The target is UPF0102 protein DCP12_04020 from Hyphomicrobiales, and the sequence used here may be one domain of it. The site is a helical stretch together with a nearby loop and strand, and the binder is a nanobody of 119 residues. None of these nanobodies has been made or assayed, so every structure and outcome is computed rather than measured.

Target sequence: MKNPKNKQKPDTQNTSKQNKVRRQQAFKQGRRAEAYARWVLCAKGYRLLVRNFRHPLGEVDLILRRGRLLVFVEVKFRADSDASAYAVSPAQWRRISAGARGFVARHPYYAGHVWRFDLFVVAAMGRFQHKKNFWRP

Starting nanobody: EVQLVESGGGLVQPGGSLRLSCAASGRTSSTLLYGWFRQAPGQEREFVALIVVAGGQTDYSDSAKGRFTISRDNAKNTVYLQMNSLKPEDTGVYFCAALLRGRDRLDYWGQGTQVTVSS

Co-folded model of the target and the binder:
Amino acid sequence: MKNPKNKQKPDTQNTSKQNKVRRQQAFKQGRRAEAYARWVLCAKGYRLLVRNFRHPLGEVDLILRRGRLLVFVEVKFRADSDASAYAVSPAQWRRISAGARGFVARHPYYAGHVWRFDLFVVAAMGRFQHKKNFWRP
Amino acid sequence: EVQLVESGGGLVQPGGSLRLSCAASGRTSSTLLYGWFRQAPGQEREFVALIVVAGGQTDYSDSAKGRFTISRDNAKNTVYLQMNSLKPEDTGVYFCAALLRGRDRLDYWGQGTQVTVSS
């Protein structure tokens, strides 16, 4: 009696390859979204201080200044054309807040600035939403 | 490498309208965004409106939303600011600015056009 050998799982292999391609595409789109957010924020008069700030307890995608205002921006890319809303989890905001505290600890000049935490959502065809003061402690 | 010339300013009564123009020349094909800014005496220059060249998306300051409309005529390389329901606090010099590909700040500004809203 001849048993079929291991059933080929084309769906599993195709799904794994599709997931790898999706991750690579998401990485490229995340980099493009961040650059786009920088251009829009620059055009609004914000001055970029640092990109991709990393701290052991947190991180911030963009840190910018305008006068005495210090802005910490999380950048998200939404694949669908309806970029109406994005909910940032409390864990993400805790990481962003920890990153912001770490930045100011290393740069005490900004300790007296007013802090603001923004969400910047990028979608296809150059669409975006800049949600100021999205998170408030 | 981009030159910007504003026009269309003037004296207007509260509630009135003005249309500002910004004629762009030079290497306009490298421009990513155009913006309008304004400056009142003794104040810092503040953002009013922007338009993304690719795709045409616009954004506005809180004070401009609902009253001002930025638009662009690609064939004429001209950016407009339609200002309706003008208030005395809109008084100031209005500047056009361009952000070019590869730049990390607004290096290209016009000379400005005066807008005065007074009865």
């Amino acid at each position: 009696m001849k048993n079929p050998k291991n059933k080929q799982k084309p769906d599993t292999q195709n799904t794994s390859k599709q997931n790898k391609v999706r991750r690579q595409q998401a990485f490229k789109q995340g980099r493009r979204a961040e650059a786009y957010a920088r251009w829009v924020l620059c055009a609004k008069g914000y001055r970029l201080l640092v990109r991709n700030f990393r701290h052991p307890l947190g991180e911030v995608d963009l840190i910018l200044r305008r006068g005495r205002l210090l802005v910490f921006v999380e950048v998200k890319f939404r694949a669908d054309s309806d970029a109406s809303a994005y909910a940032v989890s409390p864990a993400q905001w805790r990481r962003i807040s920890a990153g912001a505290r770490g930045f100011v600890a290393r740069h005490p000049y900004y300790a007296g600035h007013v802090w603001r935490f923004d969400l910047f959502v990028v979608a296809a065809m150059g669409r975006f939403q800049h949600k100021k003061n999205f998170w408030r402690p | 490498e981009v030159q910007l010339v504003e026009s269309g300013g003037g004296l207007v009564q509260p509630g009135g309208s003005l249309r500002l123009s910004c004629a762009a020349s030079g290497r306009t094909s490298s421009t990513l965004l155009y913006g309008w800014f304004r400056q009142a005496p003794g104040q810092e220059r503040e953002f009013v409106a922007l338009i993304v060249v690719a795709g045409g998306q616009t954004d506005y300051s809180d004070s401009a939303k609902g009253r001002f409309t930025i638009s662009r005529d690609n064939a004429k390389n001209t950016v407009y600011l339609q200002m309706n329901s003008l208030k005395p606090e809109d008084t100031g010099v209005y500047f056009c600015a361009a952000l070019l590909r590869g730049r990390d700040r607004l290096d290209y500004w016009g000379q400005g056009t005066q807008v005065t809203v007074s009865s």

Residues are numbered sequentially along each chain, not by an antibody scheme. In the starting model, the nanobody's Leu33 (CDR1) and Leu99 (CDR3) lie against the target's Trp39, while Phe37 (framework) and Leu106 (CDR3) cover the target's Ala43. The target's Lys44 rests against Phe47 (framework) and Leu50 (CDR2) and forms a salt bridge with Asp59 (CDR2). Also in CDR2, Val52 and Gln57 meet the target's Phe128, with Gln57 hydrogen bonding to its backbone. Every substitution is in the nanobody, and each step is made on, and compared with, the best design so far.

The first step, Arg103 to Gln in CDR3, is predicted to be harmful. The arginine only grazes the target's Trp39, and with the shorter, uncharged glutamine the complex cannot be modelled reliably. So faint a contact does not explain the result. The starting design stays.

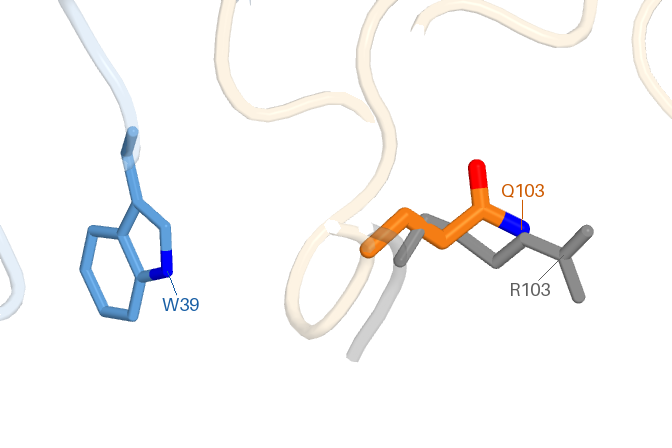
Arg103 to Gln beside the target's Trp39, with the old side chain in gray, the new one in orange and target residues in blue. Only one of the repeated predictions is pictured each time, with dashes for its possible hydrogen bonds; the text goes by what most predictions agree on, which may be fewer bonds.

Next come Leu99 to Tyr and Arg103 to Ala, both in CDR3, and the prediction is that the pair is harmful. Leu99 lies against the target's Trp39, which Arg103 just brushes, and the variant finds no dependable placement. A larger ring with a polar hydroxyl may fit poorly where the leucine sits, but its effect cannot be separated from that of trimming the arginine. Neither is kept.

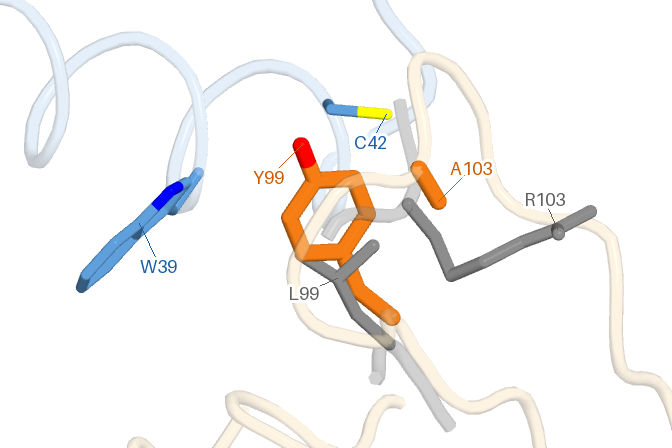
Leu99 to Tyr and Arg103 to Ala, shown with the target's Trp39 and Cys42.

Leu50 to Trp, in CDR2, is predicted to be very harmful. The leucine sits against the target's Lys44, whose long hydrocarbon stem suits a nonpolar neighbour. With tryptophan the binding arrangement becomes uncertain, plausibly because the double ring needs more room than this part of the interface offers. Leu50 remains.

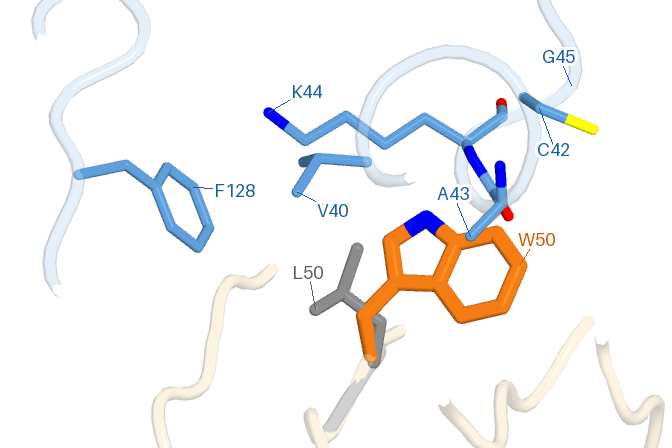
Leu50 to Trp overlaid on the earlier design's pose, with target residues including Val40, Ala43, Lys44 and Phe128.

Combining Leu33 to Val in CDR1 with Leu50 to Gly in CDR2 is expected to be harmful. These leucines touch the target's Trp39 and Lys44 respectively, and the variant has no trustworthy model on the target. Valine has less reach and glycine has no side chain, so lost nonpolar packing is a likely cause, though either position could be responsible. Both substitutions are dropped.

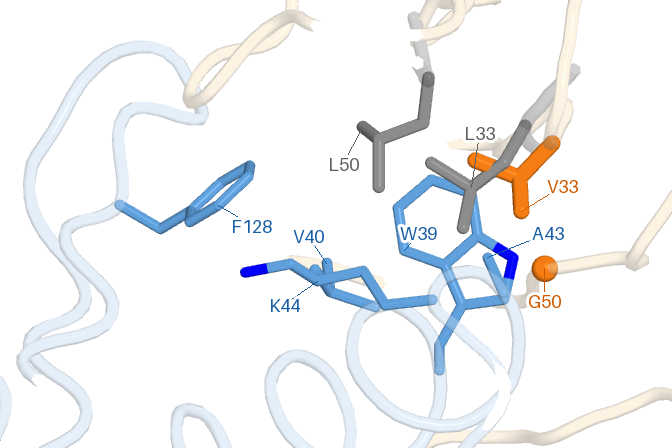
Leu33 to Val and Leu50 to Gly among the target's Trp39, Val40, Ala43, Lys44 and Phe128.

For Leu50 to Gln with Gln57 to Arg, both in CDR2, the predicted effect is strongly harmful. Beforehand, Leu50 contacts the target's Lys44, and Gln57 both leans on the target's Phe128 and hydrogen bonds to its backbone. Afterwards no clear placement emerges. The pair makes a nonpolar contact polar and replaces a neutral amide with a longer, charged group, and either could unsettle the fit. The starting design is still the best design so far.

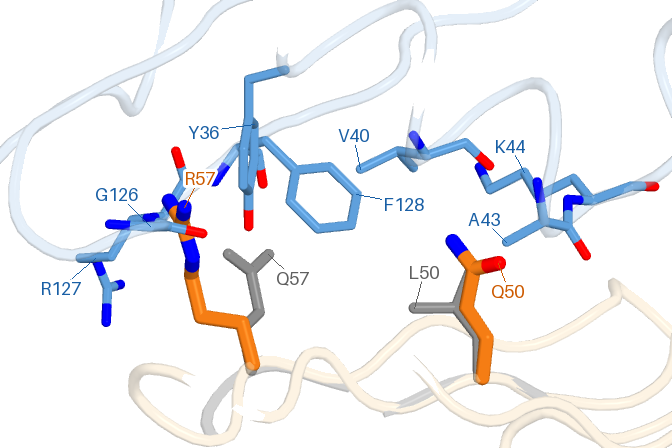
Leu50 to Gln and Gln57 to Arg superimposed on the earlier pose, with target residues including Lys44, Arg127 and Phe128.

Gly55 to Ser in CDR2, together with Leu106 to Trp in CDR3, is predicted to be helpful. The glycine makes no lasting contact, whereas the serine reaches the target's Arg127. Trp106 lies on the target's Ala43 as the leucine does, and an alanine's small side chain may leave room for the broad ring. Elsewhere, the nanobody's Asp62 gains a salt bridge with the target's Lys132. The benefit cannot be assigned to either substitution alone, and both are carried forward.

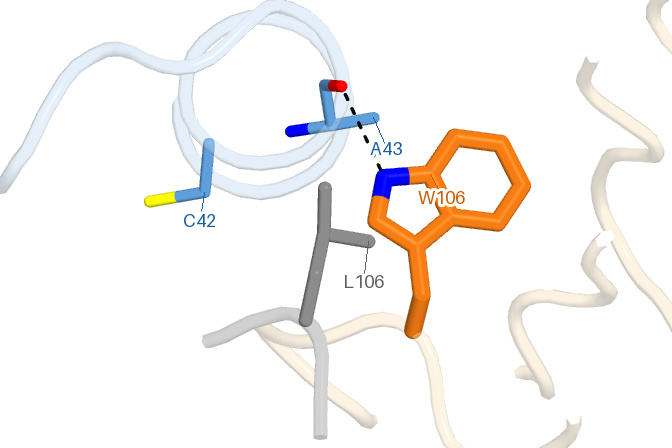
Leu106 to Trp next to the target's Cys42 and Ala43.

The following step pairs Leu32 to Ile in CDR1 with Ser55 to Arg in CDR2, and is predicted to be severely harmful. In the best design so far, Leu32 touches the target's Tyr36 and Ser55 touches its Arg127; the variant cannot be positioned with any certainty. An arginine at 55 would bring bulk and positive charge close to another arginine, while isoleucine branches nearer the backbone than leucine. Either may matter, and neither is adopted.

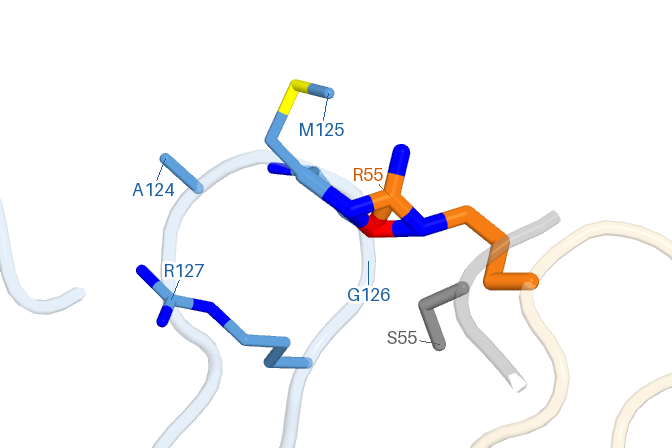
Ser55 to Arg near the target's Ala124, Met125, Gly126 and Arg127.

Arg103 to Pro, on its own, is predicted to be helpful. In the best design so far, the backbone of Arg103 hydrogen bonds to the target's Trp39. The proline hardly meets that residue, but the backbone of the nanobody's Gly102 takes over the bond, and its Asp104 comes against the target's Arg38. Its Leu32 loses contact with the target's Tyr36. Proline restricts the backbone and may hold CDR3 in a useful shape, which glutamine, tried here earlier, would not do. Pro103 joins the best design so far.

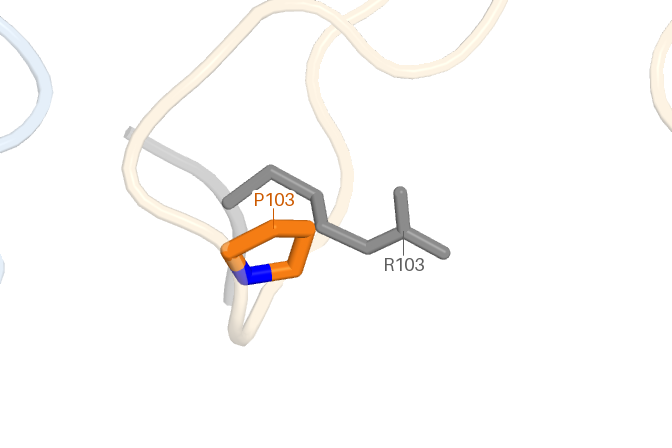
Arg103 to Pro, with no target residue near enough to be drawn.

Tried alone, Gln57 to Arg is predicted to be highly harmful. The glutamine still lies against the target's Phe128 and hydrogen bonds to its backbone, and with arginine the model no longer settles on a placement. A backbone partner has little freedom to adjust, so the length and bonding geometry of glutamine probably matter; the target's nearby Arg127 may also disfavor a positive charge. Gln57 is retained.

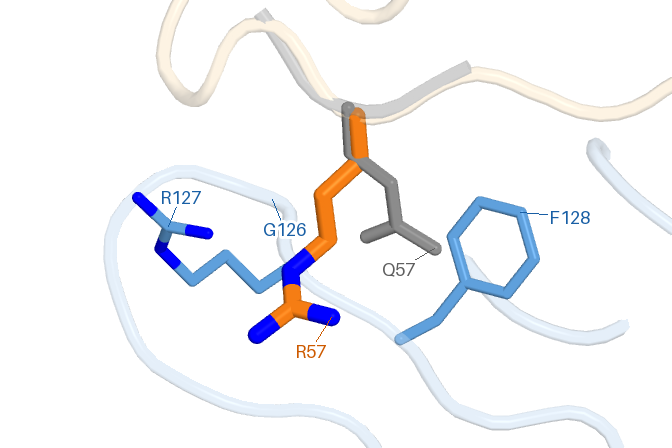
Arg in place of Gln57, overlaid on the earlier pose beside the target's Gly126, Arg127 and Phe128.

Leu32 to Val with Gln57 to Asn is expected to be very harmful. Leu32 now contacts the target's Trp39, and Gln57 holds its Phe128, but the variant yields no reliable complex. Each side chain is shortened by one carbon. Asparagine keeps the amide yet may fall short of the target's backbone, which would fit a need for glutamine's particular reach, although the valine may share the blame. The pair is discarded.

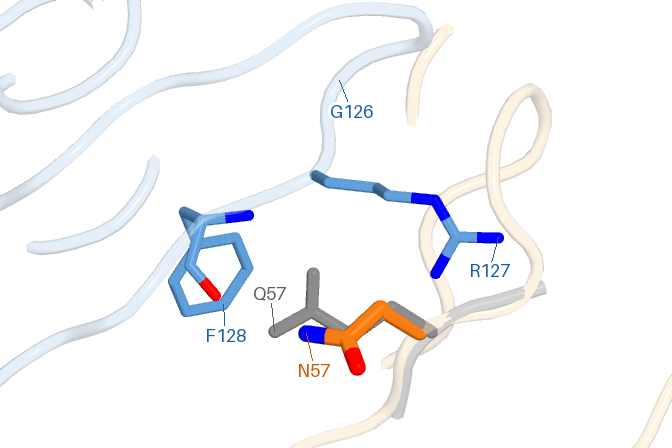
Gln57 to Asn laid over the earlier pose, with the target's Gly126, Arg127 and Phe128.

In CDR3, Asp104 to Glu is predicted to be harmless, leaving the design about where it stands. The aspartate lies against the target's Arg38 and forms a salt bridge with it. Glutamate does the same and also reaches the target's Cys42. The flexible arginine can apparently pair with an acid of either length, and the added contact brings no evident gain. Asp104 stays.

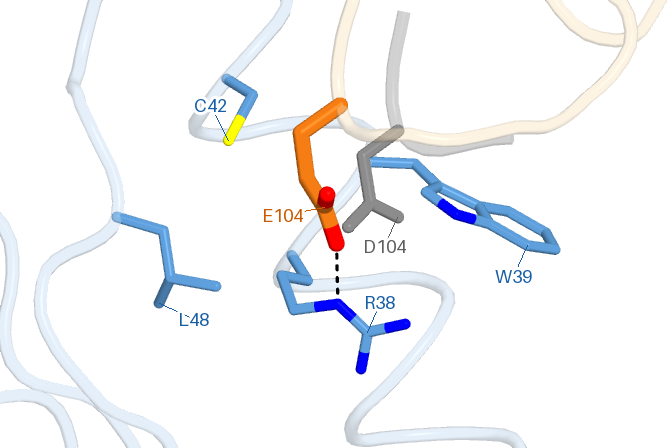
Asp104 to Glu with the target's Arg38, Trp39, Cys42 and Leu48.

Making Leu32 to Gln and Gly102 to Asp together is predicted to be markedly harmful. Leu32 rests on the target's Trp39, while the glutamine keeps no consistent contact. The backbone hydrogen bond from Gly102 to the same tryptophan disappears, and the aspartate only skims it. The nanobody's Leu99 gains contact with Trp39, but its Asp104 no longer nestles against the target's Arg38. Polar side chains may be poor company for this aromatic surface, or CDR3 may need glycine's backbone freedom. Neither substitution is taken forward.

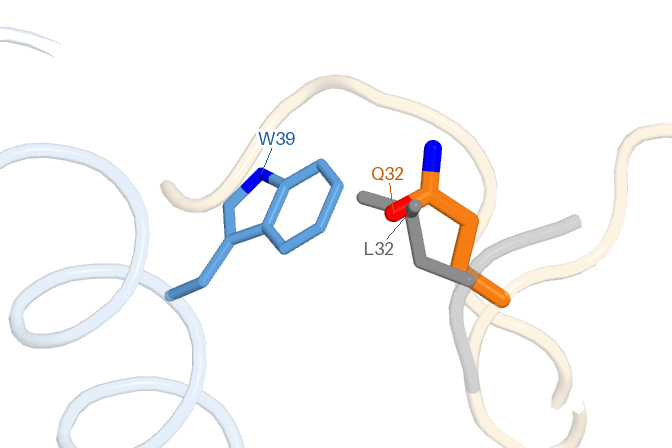
Leu32 to Gln alongside the target's Trp39.

The prediction for Leu33 to Arg with Asp59 to Val is that they are very harmful. Leu33 lightly touches the target's Tyr36 and Val40, while Asp59 forms a salt bridge with the target's Lys44 and contacts its Phe128. The variant's position on the target is unresolved. Arginine brings charge to a largely nonpolar patch and valine cannot make the salt bridge, so there are plausible causes at both positions. The best design so far is unchanged.

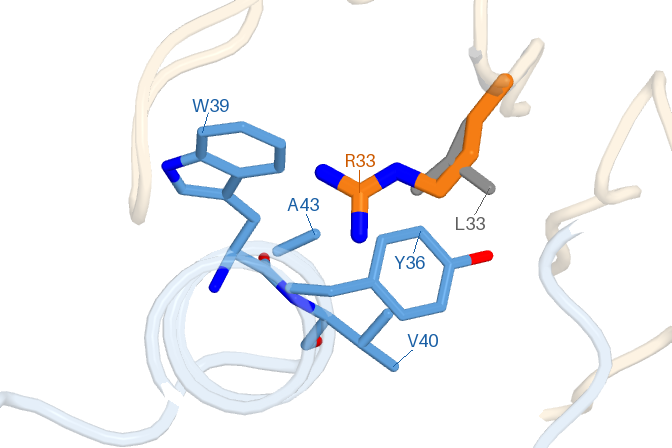
Leu33 to Arg superimposed on the earlier pose, with the target's Tyr36, Trp39, Val40 and Ala43.

Arg101 to Ala and Arg105 to Leu, both in CDR3, are together predicted to be helpful. Arg101 contacts the target's Trp39, and the alanine gives this up. Arg105 has no stable partner, whereas the leucine settles against the target's Ala35 and Tyr36. The whole nanobody shifts: Leu32 moves from the target's Trp39 to its Tyr36, and Leu33 now meets both rings. The nanobody's Gly102 loses its hydrogen bond to Trp39, and its Asp59 leaves the target's Phe128. Fuller nonpolar coverage of the helix may outweigh these losses, and shedding positive charge may suit a target rich in lysine and arginine. Neither substitution is tried alone, and both are kept.

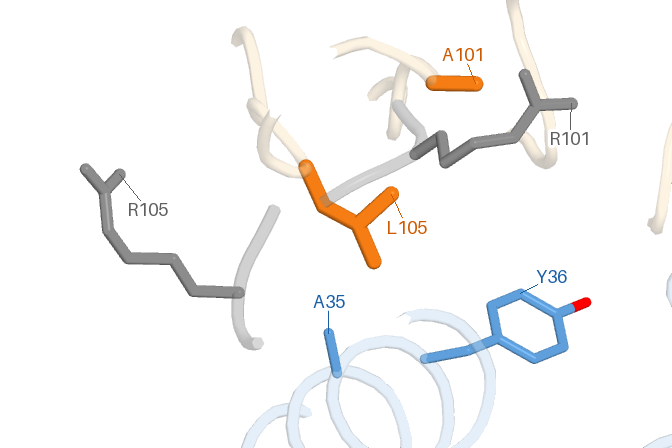
Arg105 to Leu and Arg101 to Ala with the target's Ala35 and Tyr36, the earlier binder being laid onto the variant's pose.

Leu50 to Phe with Leu105 to Ser is predicted to be strongly harmful. Leu50 by now sits against the target's Phe128, and phenylalanine extends that contact to its Val40 and Lys44. Ser105, however, gives up the leucine's hold on the target's Ala35 and Tyr36 and only brushes its Arg38. The nanobody moves, its Leu99 loses Tyr36, and its Asp107 loses both a hydrogen bond and close contact with the target's Trp39. The ring may push the binder aside, or the small polar serine may release the helix; the extra contacts at 50 do not rescue the pair. Both leucines stay.

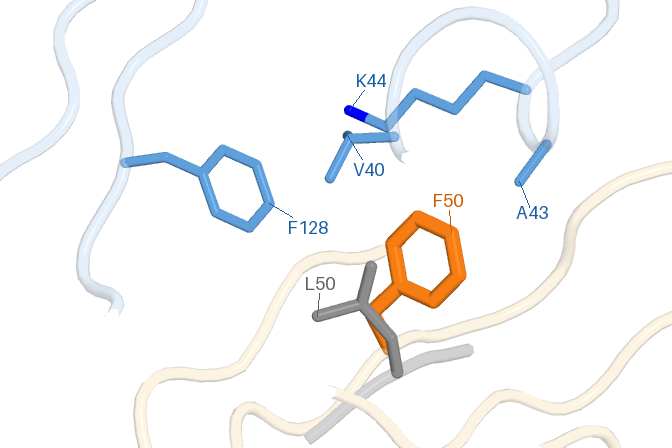
Leu50 to Phe among the target's Val40, Ala43, Lys44 and Phe128.

Leu33 to Lys is predicted to be very harmful. The leucine lies against the target's Tyr36 and Trp39, and with lysine no convincing complex is obtained. Burying a charged amine between these surfaces is probably costly, a reading that also fits the earlier arginine at this position. Leu33 is kept.

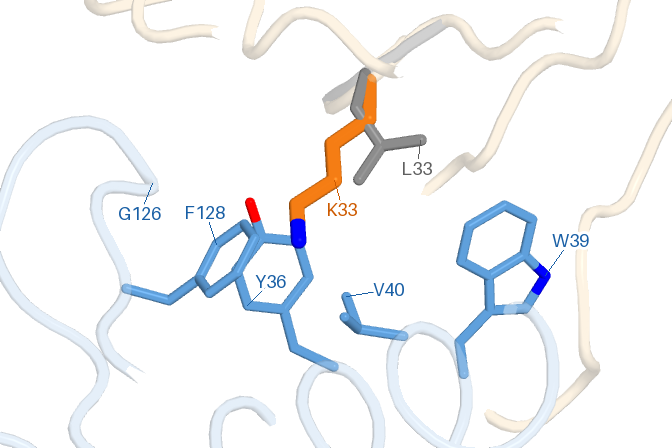
Leu33 to Lys overlaid on the earlier pose, with target residues including Tyr36, Trp39 and Val40.

The best design overall carries Gly55 to Ser, Arg101 to Ala, Arg103 to Pro, Arg105 to Leu and Leu106 to Trp. It is predicted to be far better than the start, and its interface is modelled with confidence.

Final nanobody: EVQLVESGGGLVQPGGSLRLSCAASGRTSSTLLYGWFRQAPGQEREFVALIVVASGQTDYSDSAKGRFTISRDNAKNTVYLQMNSLKPEDTGVYFCAALLAGPDLWDYWGQGTQVTVSS

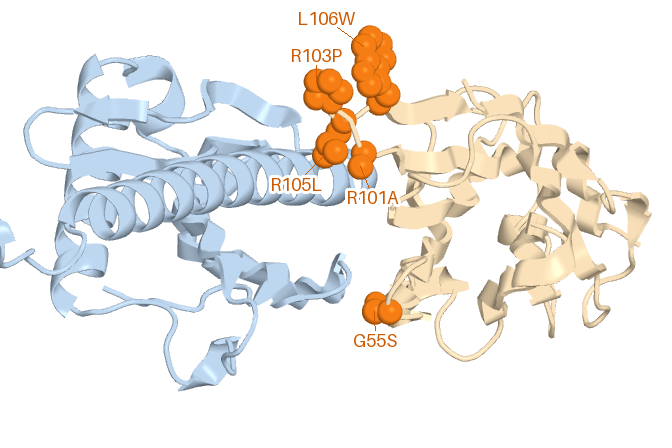
The whole final complex, with the target in pale blue, the nanobody in pale orange and the side chains that differ from the start as orange spheres.

On the target's helix, the predictions favor nonpolar side chains of moderate size. The nanobody's Leu32, Leu33, Leu99 and Leu105 cover the target's Tyr36, with Leu33 and Leu99 also on its Trp39 and Leu105 on its Ala35. The nanobody's Phe37 meets Trp39 and Ala43, and its Asp107 hydrogen bonds to Trp39. The target's Lys44 is served by a ring and an acid, the nanobody's Phe47 and Asp59. Within CDR3, proline is favored at 103, probably for the shape it gives the loop. Trp106 is not among the final contacts, so its own contribution is uncertain.

Along the target's loop and strand, the predictions favor compact packing with backbone hydrogen bonds. The nanobody's Leu50 and Val52 lie against the target's Phe128, and Gln57 bonds to that residue's backbone. The nanobody's Ala54 and Ser55 meet the target's Met125, with the serine bonding to its backbone and touching Arg127.

The clearest things to avoid, by these predictions, are a positive charge at nanobody positions 33 or 57 and tryptophan at 50. Shortening the interface leucines or Gln57, making those leucines polar, placing arginine at 55 and removing the acid at 59 also look unfavorable, though that evidence comes only from paired substitutions.